# Refining a minibinder against aminoglycoside N(6')-acetyltransferase type 1

The binder covers a surface of helices, strands and loops on aminoglycoside N(6')-acetyltransferase type 1 from Phycisphaerae. Acidic side chains are plentiful here, interspersed with aromatic, aliphatic and polar groups.

Target sequence: MNIQPYTPTHRAAWLTMRGALYEEEDLNHLDDEIEEITTTGKINGQPYACLLAIDEDERAIGFIELSLRSTAEECTSSPVVYVEGWYVQPDARQRGVGRALMNAACDWGRERGCTEMGSDTQHFNTLSYKAHLAIGFEDAGLVRHFRRSI

Starting 92-residue minibinder: MLSREEIAREIDRALRPLREESRRYMEEIARSGDPKKIRRLYHRWRRGVKLGGYGELGEWMLRLLRENGYSFEEAREIMAEVWRRFYSEFER

Here is the predicted structure of the unmutated complex.
Amino acid sequence: MNIQPYTPTHRAAWLTMRGALYEEEDLNHLDDEIEEITTTGKINGQPYACLLAIDEDERAIGFIELSLRSTAEECTSSPVVYVEGWYVQPDARQRGVGRALMNAACDWGRERGCTEMGSDTQHFNTLSYKAHLAIGFEDAGLVRHFRRSI
Amino acid sequence: MLSREEIAREIDRALRPLREESRRYMEEIARSGDPKKIRRLYHRWRRGVKLGGYGELGEWMLRLLRENGYSFEEAREIMAEVWRRFYSEFER
Repeated sequence: MNIQPYTPTHRAAWLTMRGALYEEEDLNHLDDEIEEITTTGKINGQPYACLLAIDEDERAIGFIELSLRSTAEECTSSPVVYVEGWYVQPDARQRGVGRALMNAACDWGRERGCTEMGSDTQHFNTLSYKAHLAIGFEDAGLVRHFRRSI
Repeated sequence: MLSREEIAREIDRALRPLREESRRYMEEIARSGDPKKIRRLYHRWRRGVKLGGYGELGEWMLRLLRENGYSFEEAREIMAEVWRRFYSEFER
């Protein structure tokens, strides 16, 4: 398993996984976002990237989407690397893929001057909450906004 | 240099499109009896708020506050309050 930046050969896999994460049946809007990200490096003026987890068979088994924000809830530094999406294929879970994606995301942020990373989840998403705490995030509020030092 | 009241009015005006979109999502959620559809609509709303709120709108808000005499720390705290109030209108 290897963590790497998005390349065009993985567009279909990234789009399918985005659909699974966001529970979307019509993928057109998600694909439009991929087009904006890949052609501009940004979404809504925000620097934005995708890192992929690739297995030994060259199958994409997870992704993490990242933005660079000037501010984030409960973070006190600037800039902050922010986790916009974090997904592991069901058959690849509990094999360290999520942690590997997050470690690579921290590196992406450090390379860009970040000392904090932010993230969030809804309070009813207990699995995501536990996964965030397990990798070093701190609970920061009622909408589960997360931070960690990097 | 704008007064605190004038800044609050500018921020409120800038949030209006996002507030209107959020209201439409909440109305559709309230009409739905399907938990799967509710989760999908909520995900769409949260993504829209995150990308709209922290993208160009967030950068604009930070600039507005900094240009009108607020330190980075003060601006960060004000923006956090703006977003807390925004979410409280739609998340219960």

The binder's helix 2 presents basic side chains to target E23, E24, E33, E84 and D120, while helices 3 and 4 meet loops around target N44 and T71. Each design makes replacements in the working design, the best one so far. All structures and outcomes are computed, and none has been confirmed by experiment.

## R46Y+E56P

R46Y+E56P leaves predicted affinity about the same. In helix 2, tyrosine exchanges R46's salt bridge with target D120 for a hydrogen bond and packing against target D120, Q122 and V143. In helix 3, proline, which lacks an amide hydrogen, loses E56's backbone hydrogen bond to target N44. Gain and loss may cancel, and the starting sequence remains the working design.

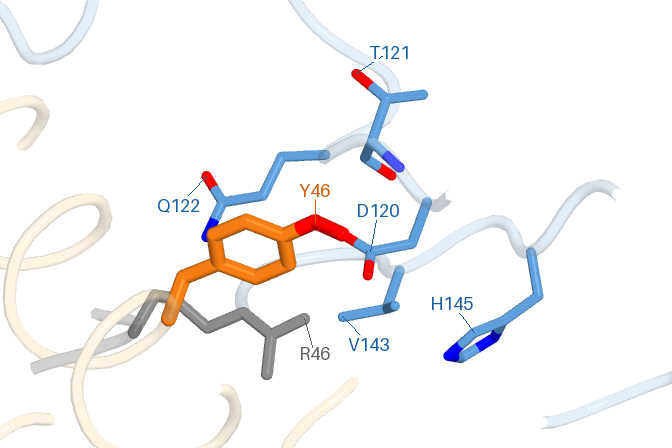
R46Y near target D120, Q122 and V143, with the old side chain gray, the new one orange and target residues blue. Only one of the repeated predictions is pictured each time, with dashes for its possible hydrogen bonds; the description keeps to bonds found in a majority of the models.

## E56L+E59G

With E56L+E59G, predicted affinity is lower. Leucine still rests against target N44 but loses the backbone hydrogen bond, and glycine gives up E59's hydrogen bonds to target S70. The binder shifts, plausibly because helix 3 has lost polar anchors on both loops.

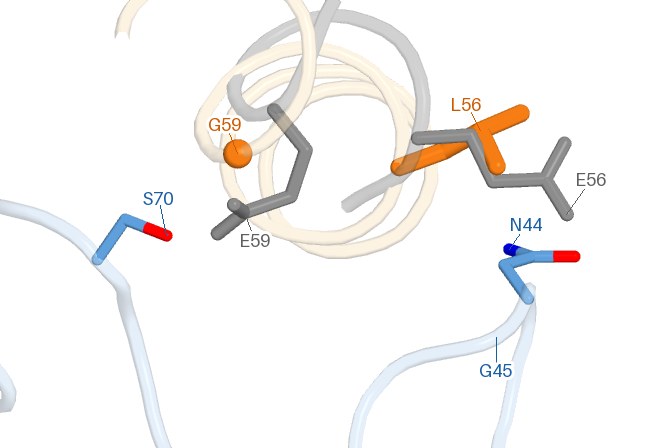
E56L+E59G beside target N44, G45 and S70.

## R44A+R47Y

R44A+R47Y gives far lower predicted affinity. These helix 2 arginines form salt bridges with target E24 and E33, respectively, and R47 also lies against target Y22. Removing both charges probably weakens attraction to this acidic patch, but the new complex is too uncertain for its contacts to be read.

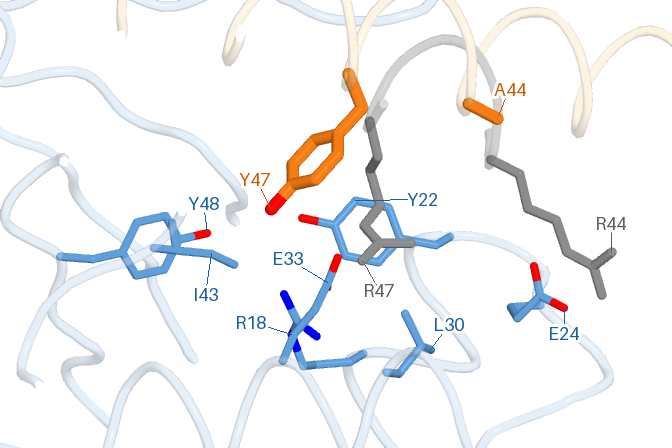
R44A+R47Y with target Y22, E24 and E33.

## K50R+L51I

For K50R+L51I, predicted affinity is higher. In helix 2, R50 keeps lysine's salt bridges with target E84 and D120, adding packing against target Y82 and hydrogen bonds to target H123 and the E84 backbone. Position 51 moves its packing from target I43 to N44. Arginine's broad guanidinium group can engage more partners, which may explain the gain, although isoleucine could contribute. Both replacements enter the working design.

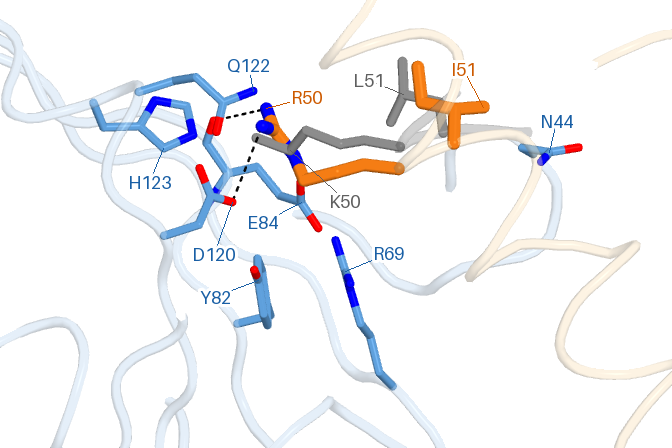
K50R+L51I among target N44, Y82, E84, D120 and H123.

## R44K+E56S

R44K+E56S lowers predicted affinity. Lysine preserves the salt bridge with target E24, whereas serine only grazes target N44 and loses the backbone hydrogen bond. The binder moves and R50 parts from target E84, so the cost may extend beyond the replaced residues.

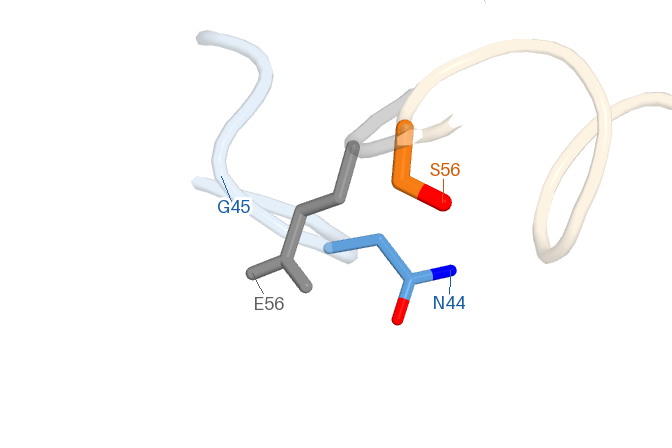
E56S next to target N44 and G45.

## R39H+R92Y

After R39H+R92Y, predicted affinity is lower. Histidine in helix 2 still touches target E23 but, being shorter and mostly uncharged, lacks R39's salt bridge. The binder's terminal residue 92 scarcely reaches the target in either form, making the lost charge pair the likelier cause.

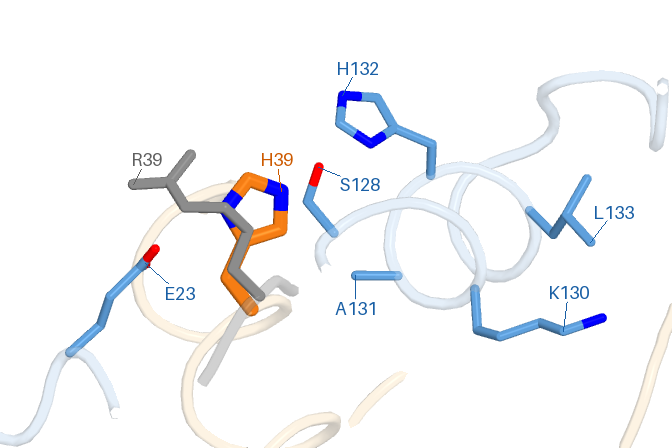
R39H with target E23 and K130.

## G48L+E56N

G48L+E56N raises predicted affinity. Direct contacts do not explain this: position 48 in helix 2 has no stable target partner before or after, and N56 only brushes target N44 and Q46. However, the binder resettles, with new hydrogen bonds from its R50 backbone to target R69 and its G52 backbone to target N44. Leucine favors helices more than glycine does and might support this arrangement. Both replacements are carried forward.

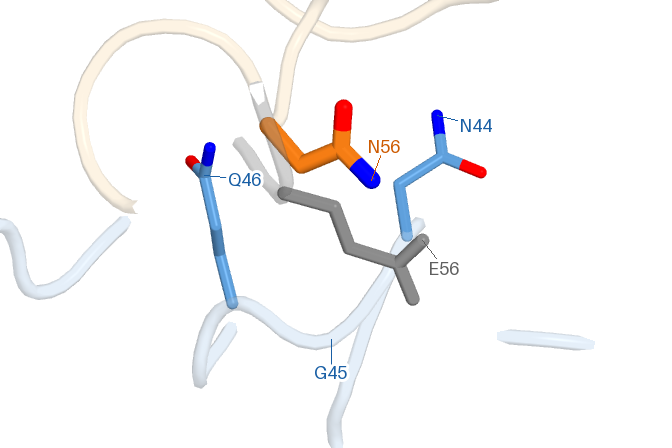
E56N beside target N44, G45 and Q46.

## R46Y+R50K

R46Y+R50K results in lower predicted affinity. R46 now forms salt bridges with target E84 and D120, which tyrosine abandons to lie against target F124 and V143. K50 retains a salt bridge with target E73 but loses target D120 and Y82. Neither position still pairs with E84 or D120, a likely reason for the decline.

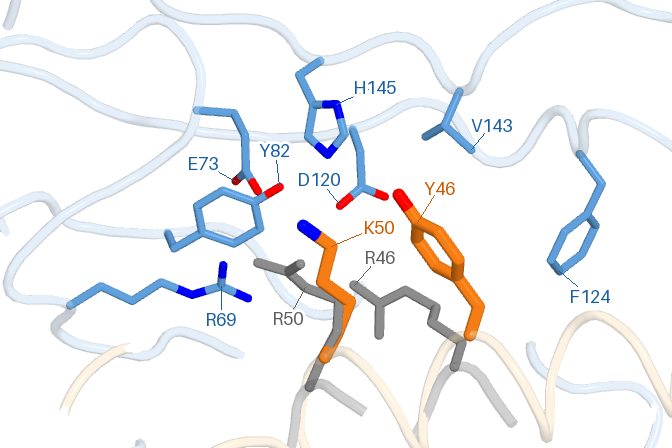
R46Y+R50K among target E73, Y82, D120, F124 and V143.

## E59D+Y87S

With E59D+Y87S, predicted affinity falls. Aspartate maintains the hydrogen bonds to target S70 and adds one to target Q46. In helix 4, serine cannot reproduce Y87's packing against target V143 and H145. The missing ring is a plausible cause, though the shorter acid may also contribute as the binder shifts.

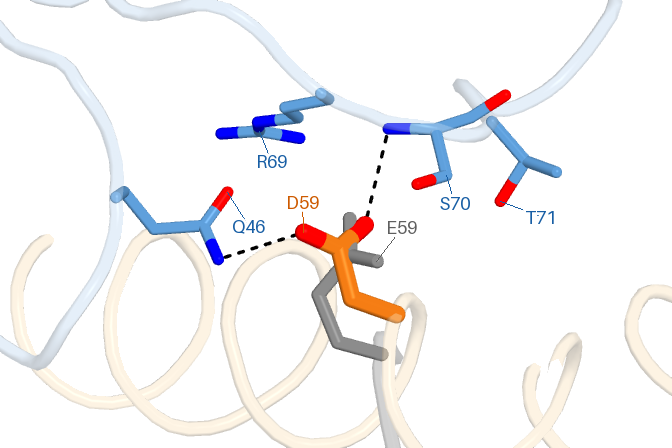
E59D near target Q46 and S70.

## R47K+R50Y

For R47K+R50Y, predicted affinity is much lower. K47 stays against target Y22 but switches its salt bridge from target E24 to E33, close to the positive target R18. Y50 hydrogen-bonds to target H145 but forfeits salt bridges with target E73 and D120. A neutral ring seems poorly suited to these acids, although its effect is not isolated.

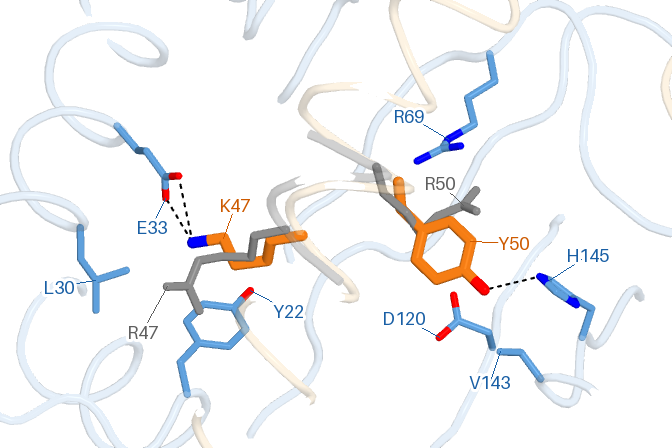
R47K+R50Y with target Y22, E33, D120 and H145.

## M26F+G53K

M26F+G53K yields higher predicted affinity. F26 in helix 1 makes only glancing contact with target K130, and K53, in the loop after helix 2, has no persistent partner. The contacts leave the gain unexplained; better internal packing or added positive charge near an acidic surface are possibilities. The working design takes both replacements.

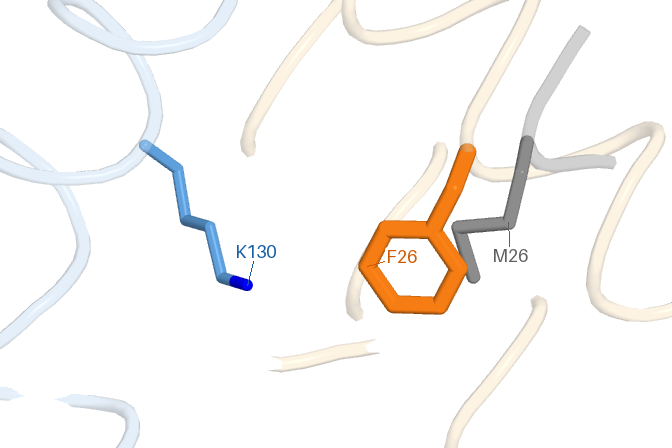
M26F near target K130.

## I29Q+R47I

I29Q+R47I sharply lowers predicted affinity. Position 29 in helix 1 loses just a marginal contact with target A134. Isoleucine at 47, however, loses both the salt bridge with target E24 and packing against target Y22 and L30. This suggests that the site uses arginine's long stem as well as its charged tip.

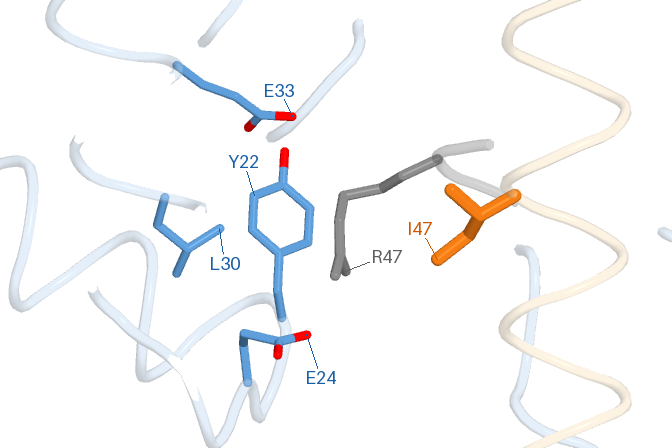
R47I among target Y22, E24, L30 and E33.

## F26L+G52W

With F26L+G52W, predicted affinity is far lower. Leucine loses a faint contact with target K130, and tryptophan loses the backbone hydrogen bond from loop residue G52 to target N44. The binder shifts, shedding packing against target E23. The loop may need glycine's small size or flexibility, though F26L could share the blame.

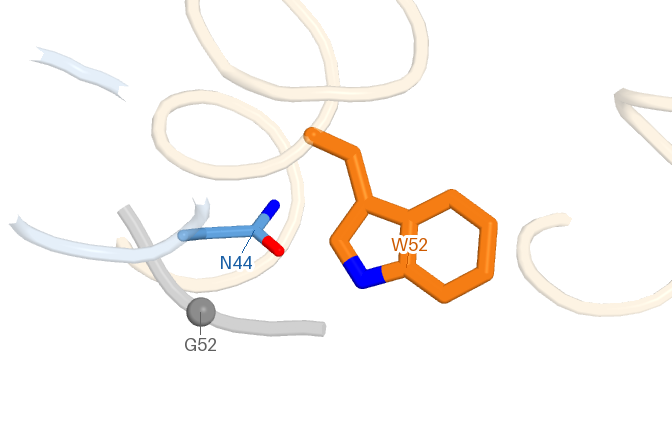
G52W beside target N44, with the old binder laid onto the new pose.

## H43R+W83F

H43R+W83F leads to lower predicted affinity. In helix 2, arginine keeps histidine's hydrogen bond to the target L21 backbone and its packing against target Y22. Position 83 in helix 4 hardly meets target E73 with either ring. These contacts offer little explanation, but the binder's accompanying shift separates its Y42 from target H123, which may matter.

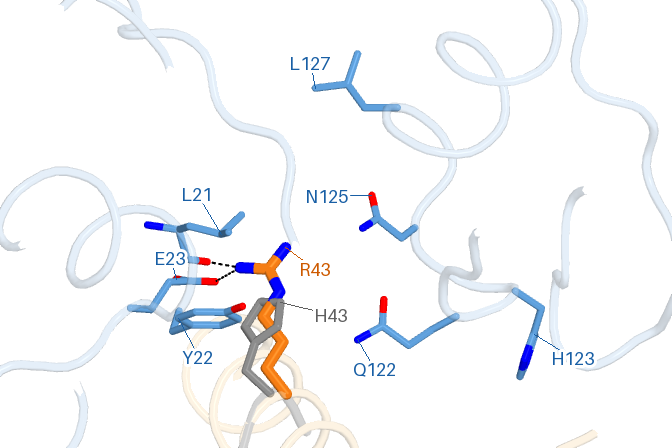
H43R near target L21, Y22 and H123.

## I38W+E59T

After I38W+E59T, predicted affinity is much lower. The bulky tryptophan in helix 2 lies against target F124 instead of A131. Threonine hydrogen-bonds to target Q46 but loses target S70, which both glutamate and aspartate reach. Either the added bulk or the lost anchor could be responsible.

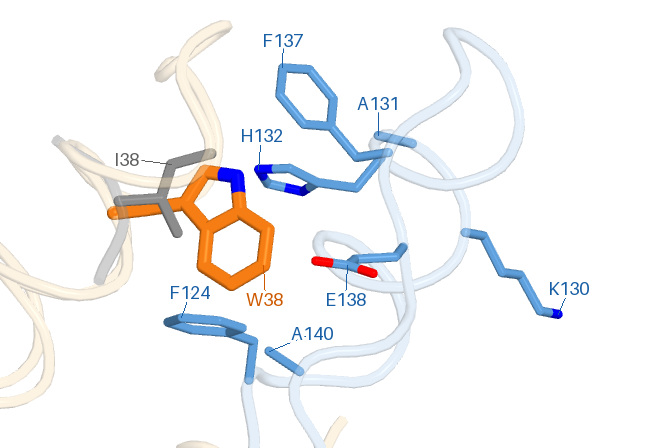
I38W with target F124 and A131.

## F26M+N56A

F26M+N56A makes predicted affinity far lower. In the working design, N56 now packs against target N44 and hydrogen-bonds to its backbone and to target Q46. Alanine offers only a backbone hydrogen bond to N44, while methionine loses F26's light touch on target K130. Both designs that remove F26 fare poorly, hinting at a structural role, but neither isolates it.

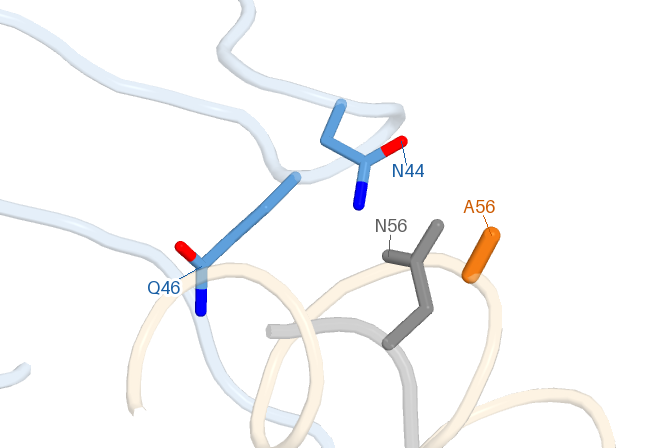
N56A beside target N44 and Q46.

## R50K+I51Y

For R50K+I51Y, predicted affinity is lower. Tyrosine preserves isoleucine's contacts and adds hydrogen bonds to target Y48 and E84. Lysine pairs with target E84 and D120, but packing against target Y82 and the backbone hydrogen bond to target R69 disappear. Together with the earlier comparisons at position 50, this suggests that arginine's shape matters alongside its charge.

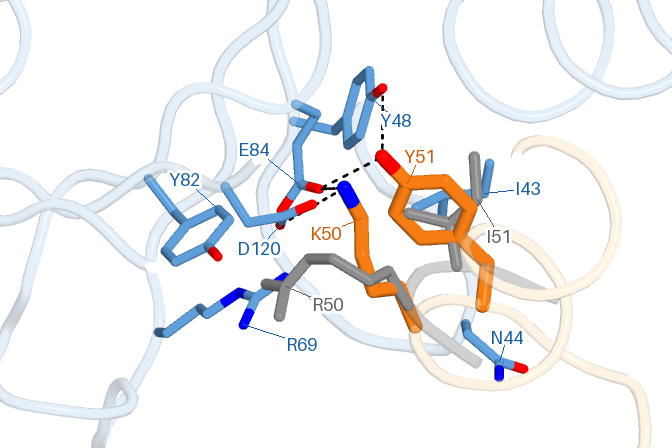
R50K+I51Y among target Y48, R69, Y82, E84 and D120.

## M26F+G48L+K50R+L51I+G53K+E56N

The best design overall combines K50R+L51I, G48L+E56N and M26F+G53K. Its predicted affinity is far higher than that of the starting design, and its interface is modelled with confidence.

Final sequence: MLSREEIAREIDRALRPLREESRRYFEEIARSGDPKKIRRLYHRWRRLVRIGKYGNLGEWMLRLLRENGYSFEEAREIMAEVWRRFYSEFER

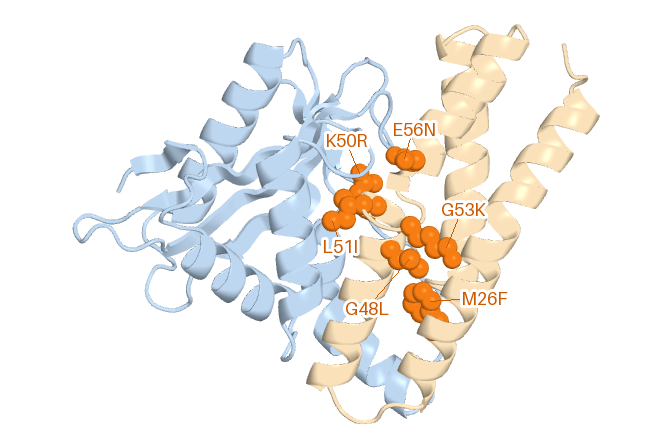
The whole final complex, with the target pale blue, the binder pale orange and side chains that differ from the start as orange spheres.

## What this target wants from a binder

The predictions favor an arginine-rich helix 2. Binder R39, R44 and R47 pair with target E23 and E24, while R46 and R50 engage target D120 and E84. At positions 47 and 50, arginine also supplies packing against target tyrosines.

Along the target's loops, the favored binder has I51 for packing, glycine at 52, asparagine at 56 for target N44 and Q46, and glutamate at 59 for target S70. It retains I38, H43 and the aromatic Y87 as further packing partners. F26, L48 and K53 accompany gains in predicted affinity with little direct contact.

Because replacements come in pairs, these individual preferences remain inferences. The predictions argue against shortening the helix 2 arginines or stripping their charge, adding bulk at 38 or 52, and trimming positions 56, 59 or 87 to small side chains.